# Reshaping a helical minibinder against a PTS sugar transporter subunit

A methionine stands out from one helix of the Lactobacillus PTS sugar transporter subunit IIB, a greasy side chain with acidic neighbors. At the start of that helix lies a short, glycine-rich turn. This was the site addressed by a 76-residue helical minibinder.

Target sequence: MAKVPSVFFICGNGLGSSLACQMEADDAFKEAGIDVNSNHDSISAAPSLNADVIVSASNFKSQFDNTQIDPHTQIVYLDNIVDKEEIKKKVLPIVKQIARK

Starting binder: NRRKRELLELLEELIETFEDLYFSFYMLNKLIERYKREGGGEDEEYFRRKLRRLKEAIEKDIKRIQELIKEILEEN

The structures were computed, and every shift in binding was a prediction rather than a measurement.

In the starting model, the binder's first helix ran from the target's Asn13–Ser17 turn toward Met23, Glu24 and Asp27, while its second helix lay against target Leu15, Leu19 and His40. A script chose the swaps, all in the binder, and each variant was built on the current lead.

## 1. K50R

Lys50, on the binder's second helix, only grazed target Asp26. What the K50R variant did to predicted binding, relative to the starting design, was improve it, and it became the current lead.

Arg50 lay against target Met23, hydrogen-bonded to its backbone and formed a salt bridge with Asp27. Its longer reach and broad guanidinium group probably suited this mix of greasy and acidic surface. Binder Tyr46 also gained a hydrogen bond to Asp27, though some contacts at the turn were lost.

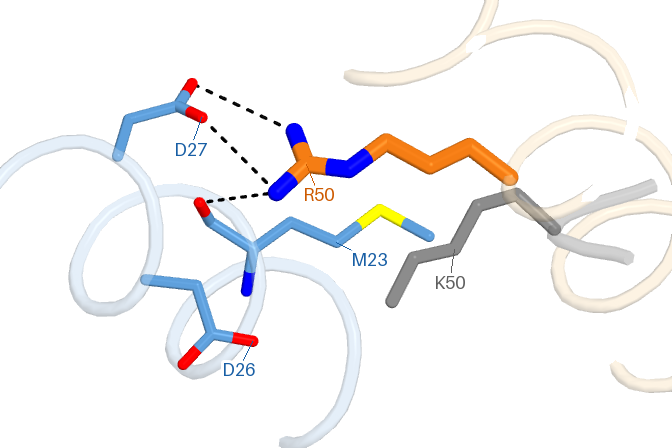
K50R beside target Met23, Asp26 and Asp27, with the old side chain in gray, the new one in orange and target residues in blue. In every panel, a dashed line is a polar contact in that particular model; the text goes by what most predictions agree on, which may be fewer bonds.

## 2. E56D

Binder Glu56, also on the second helix, had no lasting contact with the target. E56D was a probable wash in predicted binding, and the lead stayed.

Asp56 made no contact either, so shortening this acid apparently mattered little. Binder Arg53 lost its hydrogen bond to target His40 without evident cost.

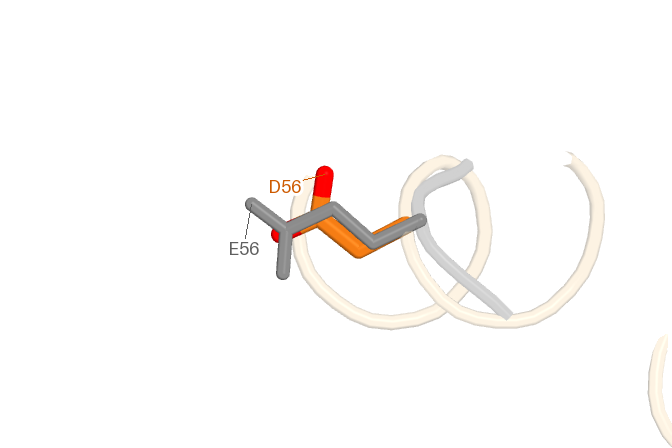
E56D, with no target residue near enough to draw.

## 3. R64Y

Arg64, farther along the same binder helix, also stood clear of the target. Introduced into the binder, R64Y gave a predicted affinity that was compromised, and it was dropped.

Tyr64 found no partner. Binder Asp61 lost a hydrogen bond to target Asn13, and binder Asp20 shifted its contacts along the turn, but nothing tied these changes clearly to the swap.

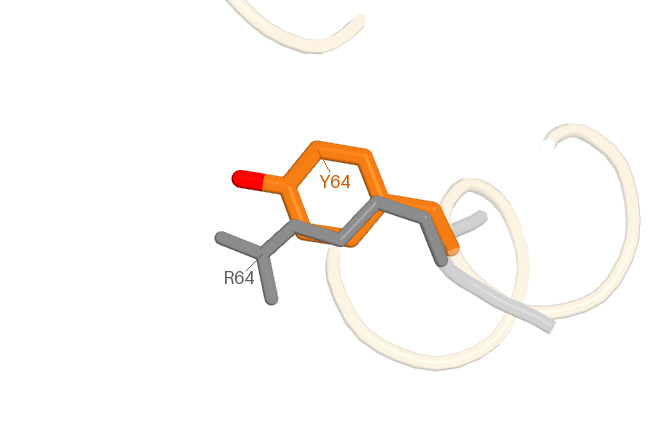
R64Y, with no target residue within drawing range.

## 4. K30R

Lys30, on the binder's first helix, formed a salt bridge with target Glu24. Modeling suggested that, upon K30R, the binder lost much of its affinity, so lysine stayed.

The variant could not be placed reliably on the target. Since the charge was preserved, arginine's bulk or geometry may have been the problem, but there were no contacts to check that against.

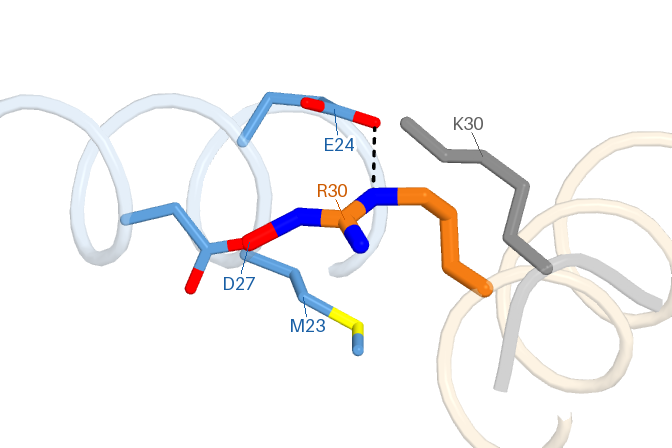
K30R near target Met23, Glu24 and Asp27.

## 5. D20S, M27Y and R53M

Binder Asp20 hydrogen-bonded to the backbone of target Gly16 and Ser17 and to the Ser17 side chain. Binder Met27 rested on Ala20, Met23 and Glu24, while Arg53 lay over Leu19 and hydrogen-bonded to Gln22 and His40. Together, the swaps sharply reduced predicted binding and were set aside.

No trustworthy complex emerged. With the turn and the target helix both disturbed, no single swap could be blamed.

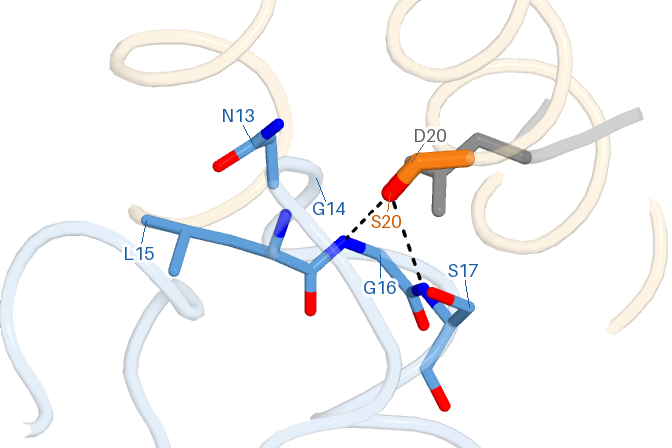
D20S at the target turn from Asn13 to Ser17.

## 6. D20S and S24G

Here the swap of binder Asp20, which engaged target Leu15, Gly16 and Ser17, was paired with one at Ser24, which merely brushed Gly16. The predicted verdict was a probable improvement, and this variant became the current lead.

Ser20 nestled against target Gly14 and hydrogen-bonded to the backbone of Leu15, Gly16 and Ser17, as well as the Ser17 side chain. Gly24 still only brushed Gly16. Binder Glu16 now reached target Phe60 and Gln63, and Asp61 traded its bond to Asn13 for one to the Leu15 backbone. Smaller residues may have let the helix settle closer to the turn, though the credit belonged to the pair.

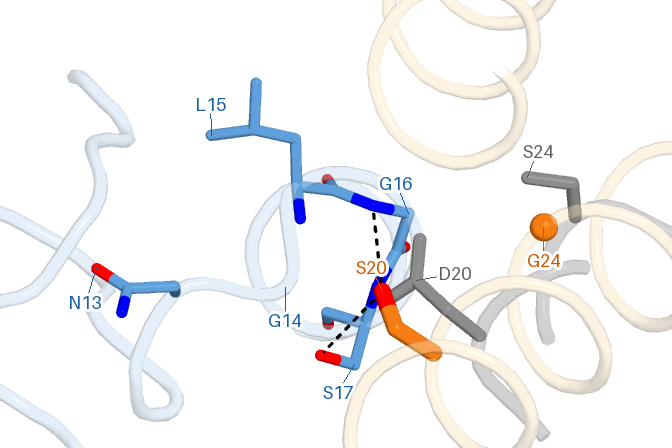
D20S and S24G facing target Asn13, Gly14, Leu15, Gly16 and Ser17.

## 7. F23Q and D61Y

Binder Phe23 covered target Ser17, Ile81 and Val82. Binder Asp61 touched Leu15 and hydrogen-bonded to the backbone of Leu15 and Gly16. With F23Q and D61Y introduced, predicted affinity was badly compromised, and the lead was unchanged.

The modeling gave no dependable arrangement. Glutamine would be a poor cover for a hydrophobic patch, and tyrosine could hardly mimic a compact carboxylate accepting backbone hydrogen bonds. Either could have been responsible.

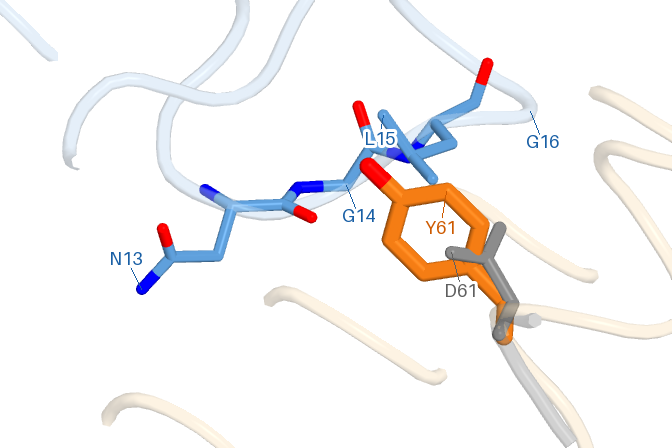
D61Y laid onto the earlier design's pose, near target Asn13, Gly14, Leu15 and Gly16.

## 8. F23Y and K30Q

This variant altered binder Phe23, over target Ser17, Ile81 and Val82, and Lys30, the partner of target Glu24. Modeling suggested that the binder retained its affinity, which left the lead in place.

Tyr23 kept the same contacts, as might be expected of another aromatic ring. Gln30 let go of Glu24, so that salt bridge seemed dispensable, unless tyrosine offset its loss. The trouble with K30R therefore probably went beyond a broken bridge.

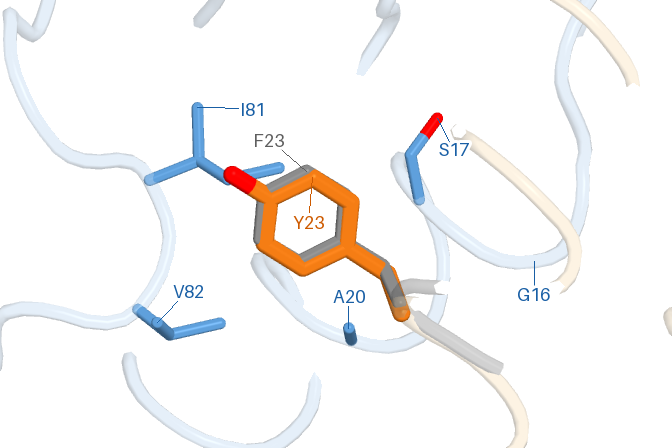
F23Y among target Gly16, Ser17, Ala20, Ile81 and Val82.

## 9. E13D, G24K and R53L

Binder Glu13 hydrogen-bonded to target Asn13, Gly24 skimmed Gly16, and Arg53 contacted Leu19 and Gln22. What this variant did to predicted binding was reduce it severely, and it went no further.

Its position on the target was unresolved. Lysine may have crowded the turn where glycine had left room, but the shortened acid and the loss of arginine were also candidates.

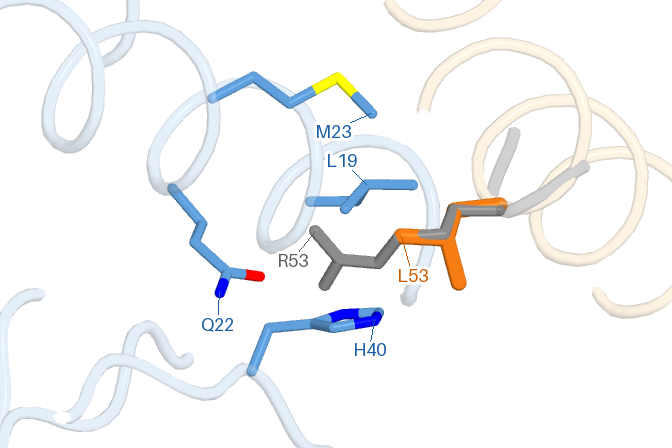
R53L superimposed on the earlier design's pose, with target Leu19, Gln22, Met23 and His40.

## 10. F23S

Binder Phe23, spanning target Ser17, Ile81 and Val82, was now swapped alone. F23S was a probable impairment to predicted binding, so phenylalanine was kept.

Ser23 still touched Ser17 but fell short of Ile81 and Val82. This was the cleanest evidence that covering those hydrophobic side chains was worth something.

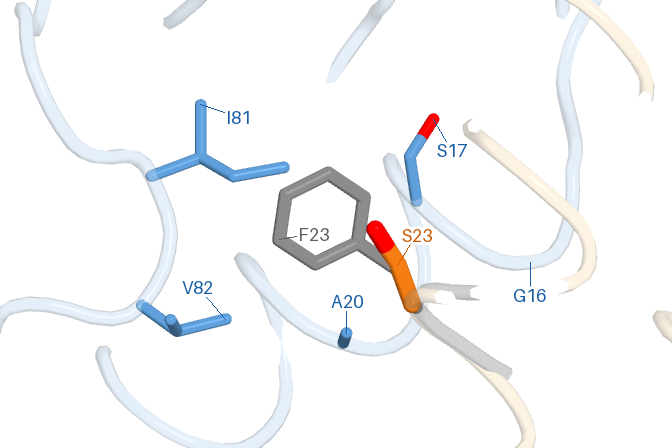
F23S opposite target Gly16, Ser17, Ala20, Ile81 and Val82.

## 11. R50V

Binder Arg50 lay along target Met23, bonded to its backbone and paired with Asp27. Introduced into the binder, R50V gave a far weaker predicted affinity and was discarded.

No convincing complex was found. Valine lacked the reach and charge for Asp27, but lysine had been tolerated with hardly any contact, so valine's poor fit to a helix may also have counted.

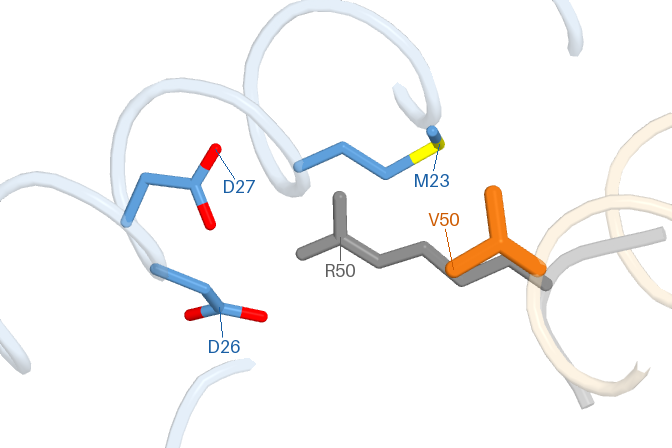
R50V near target Met23, Asp26 and Asp27.

## 12. E13F and A57P

Binder Glu13 hydrogen-bonded to target Asn13, and Ala57 sat snugly against Leu15 and Leu19. Modeling suggested that, upon these swaps, the binder lost a great deal of affinity, and the lead stood.

The variant had no well-defined placement. Proline could have distorted the second helix just where it met the target, while phenylalanine could not keep the hydrogen bond. Their effects were inseparable.

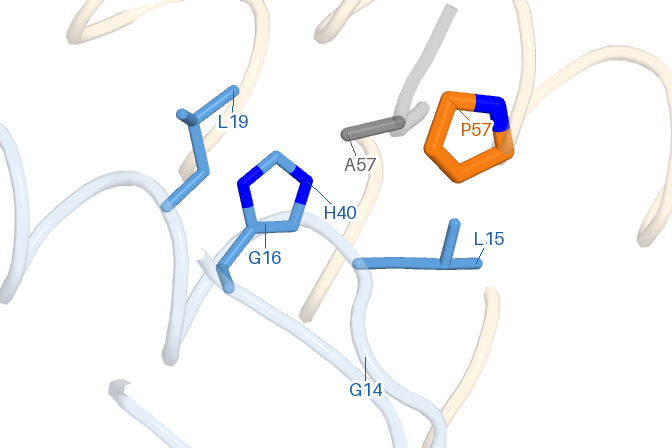
A57P beside target Gly14, Leu15, Gly16, Leu19 and His40.

## 13. I15P, Y26A and Y46D

Binder Ile15 lay away from the interface, Tyr26 leaned on target Val82, and Tyr46 hydrogen-bonded to Asp27. The effect of this variant on predicted binding was to improve it, and all three swaps entered the current lead.

None of the new residues held a contact with the target, and binder Arg50 lost its bond to the Met23 backbone. However, binder Ser20 gained a main-chain hydrogen bond with target Ser17, and Met27 regained contact with Glu24. The first helix may have reseated slightly, but the contacts did not reveal which swap helped.

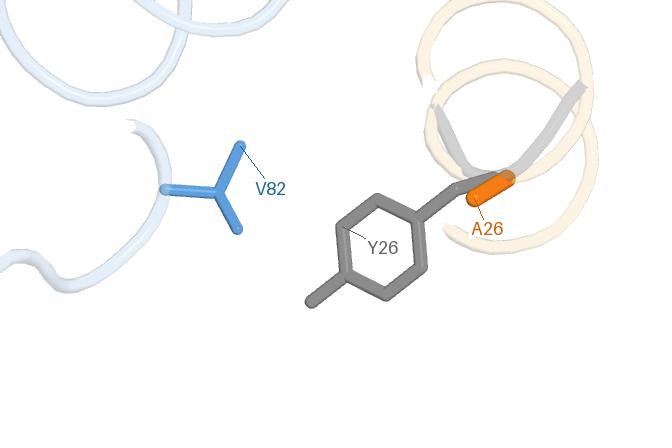
Y26A next to target Val82.

## 14. S20N

Binder Ser20 sat against target Gly14 and hydrogen-bonded along Leu15, Gly16 and Ser17. S20N came out as a large impairment in predicted binding, and serine remained.

Asn20 kept the bonds to Ser17 and reached the Cys11 backbone, but lost those to Leu15 and Gly16. Size alone was an unlikely explanation, since the similarly sized aspartate had been accommodated. Backbone NH groups at the start of a helix favor hydrogen-bond acceptors, and asparagine's amide probably matched them less well than a hydroxyl or carboxylate.

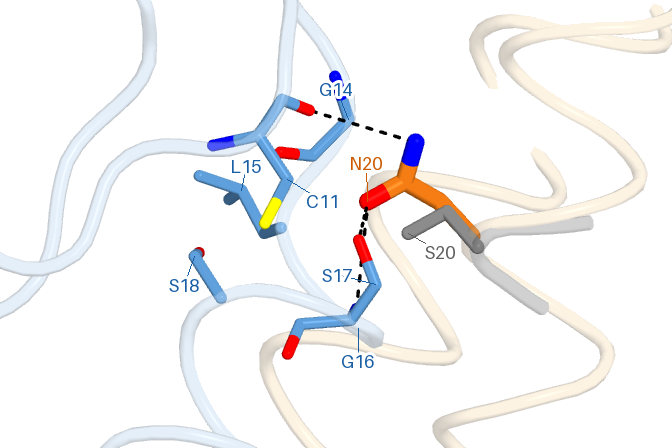
S20N among target Cys11, Gly14, Leu15, Gly16, Ser17 and Ser18.

## 15. E16K and F23M

Binder Glu16 touched target Phe60 and hydrogen-bonded to Gln63, while Phe23 covered Ser17, Ile81 and Val82. With E16K and F23M, predicted affinity was heavily compromised, and neither was kept.

Met23 of the binder preserved the ring's contacts. Lys16 abandoned Phe60 and Gln63 for target Asn13, which lost its bond to binder Glu13. That pointed toward the charge reversal, although methionine may also have filled its patch less well.

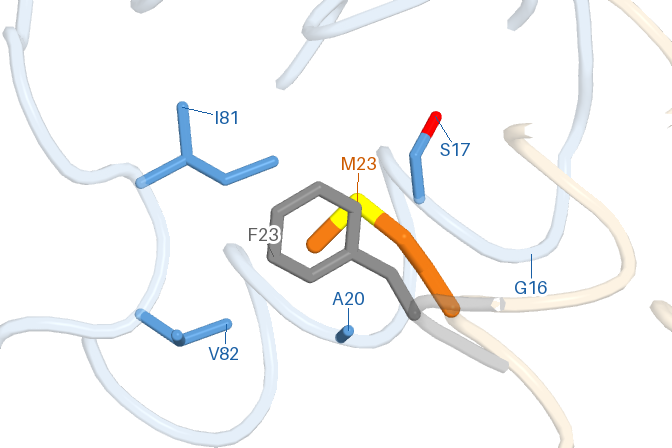
F23M against target Gly16, Ser17, Ala20, Ile81 and Val82.

## 16. R64Y

R64Y returned on the current lead, where binder Arg64 still did not engage the target. Modeling suggested that the binder retained its affinity, and the lead did not change.

This time Tyr64 touched target Asn13 and hydrogen-bonded to it, to no net benefit. Its different showing from variant 3 suggested that the swap's effect depended on the surrounding design.

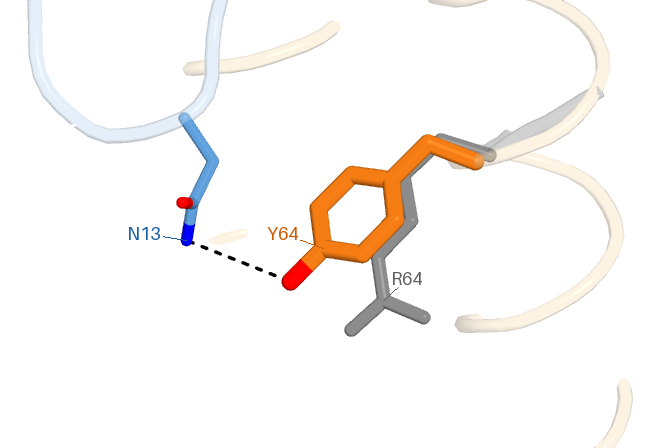
R64Y beside target Asn13.

## 17. E9D, E13K and R34D

Binder Glu9 had no target partner, Glu13 hydrogen-bonded to Asn13, and Arg34 formed a salt bridge with Asp27. What these swaps did to predicted binding was reduce it, and they were dropped.

None of the replacements engaged the target, and binder Ser20 lost its main-chain bond with Ser17. The charge reversals probably loosened both ends of the interface, with Asp34 perhaps repelled by target Asp27.

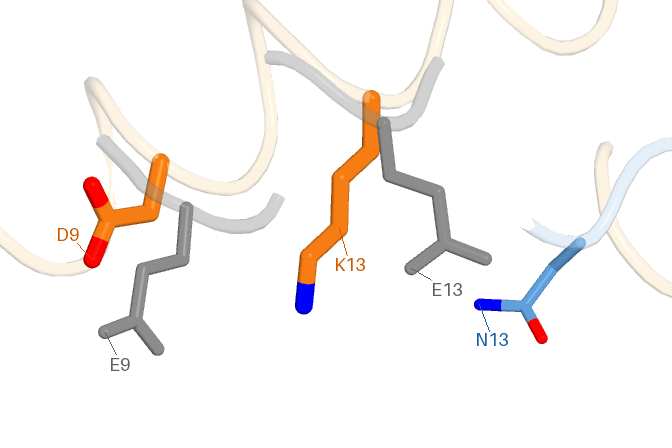
E13K and E9D near target Asn13.

## 18. M27Y and R53M

Binder Met27 rested on target Ala20, Met23 and Glu24, and Arg53 lay over Leu19 while hydrogen-bonding to Gln22. The pair was a probable impairment to predicted binding and was not adopted.

Tyr27 kept Ala20 and Met23 but lost Glu24. Met53 touched Leu19 and Met23 but gave up the Gln22 bond, and binder Glu16 slipped off Phe60. Added hydrophobic contact apparently did not repay these losses. The same pair may have contributed to the result for variant 5.

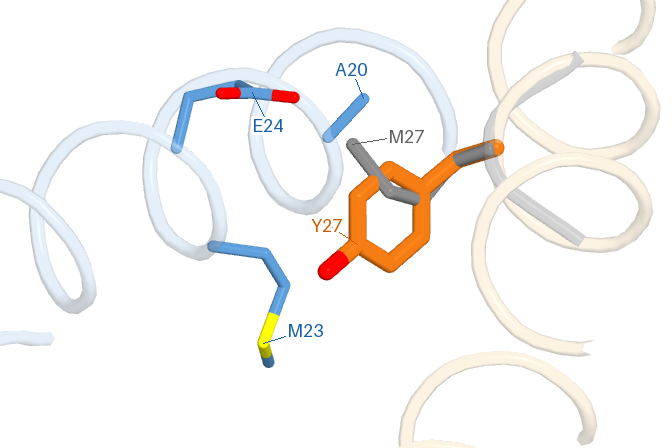
M27Y over target Ala20, Met23 and Glu24.

## The final design and what the target wants

The best design was variant 13, carrying I15P, D20S, S24G, Y26A, Y46D and K50R. Its predicted binding was far better than that of the start, and its interface was modeled with confidence.

Final binder: NRRKRELLELLEELPETFESLYFGFAMLNKLIERYKREGGGEDEEDFRRRLRRLKEAIEKDIKRIQELIKEILEEN

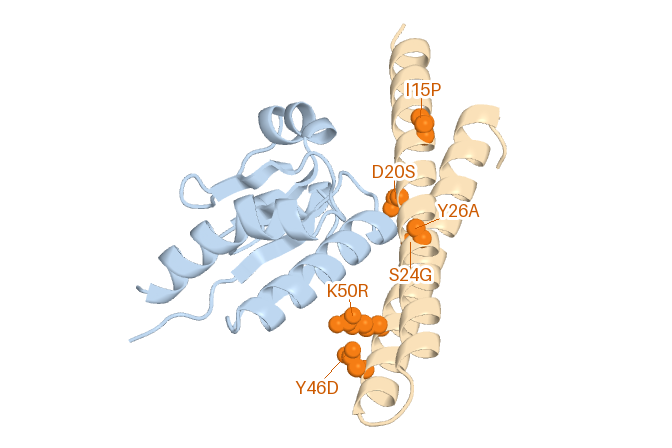
The whole final complex, with the target in pale blue, the binder in pale orange and side chains that differ from the start as orange spheres.

At the target's Gly14–Ser17 turn, the predictions favored compact hydrogen-bond acceptors: serine at binder position 20, together with glycine at 24, and aspartate at 61. Binder Glu13 and Glu16 extended this polar patch to target Asn13 and Gln63, though neither was tested alone.

Over target Ile81 and Val82, they favored an aromatic ring at binder position 23. Along the target helix, binder Met27, Leu54 and Ala57 supplied nonpolar cover for Leu15, Leu19 and Met23. Long, basic side chains suited its polar edge, with the best evidence for Arg50 against Asp27, accompanied by Arg34, and by Arg53 at Gln22. Binder positions 26, 46, 56 and 64 needed no target contact.

The predictions argued directly against asparagine at 20, serine at 23, arginine at 30 and valine at 50. Less certainly, because the swaps came in groups, they disfavored charge reversals at 13, 16 and 34, bulk at 24, 27 and 61, and proline at 57.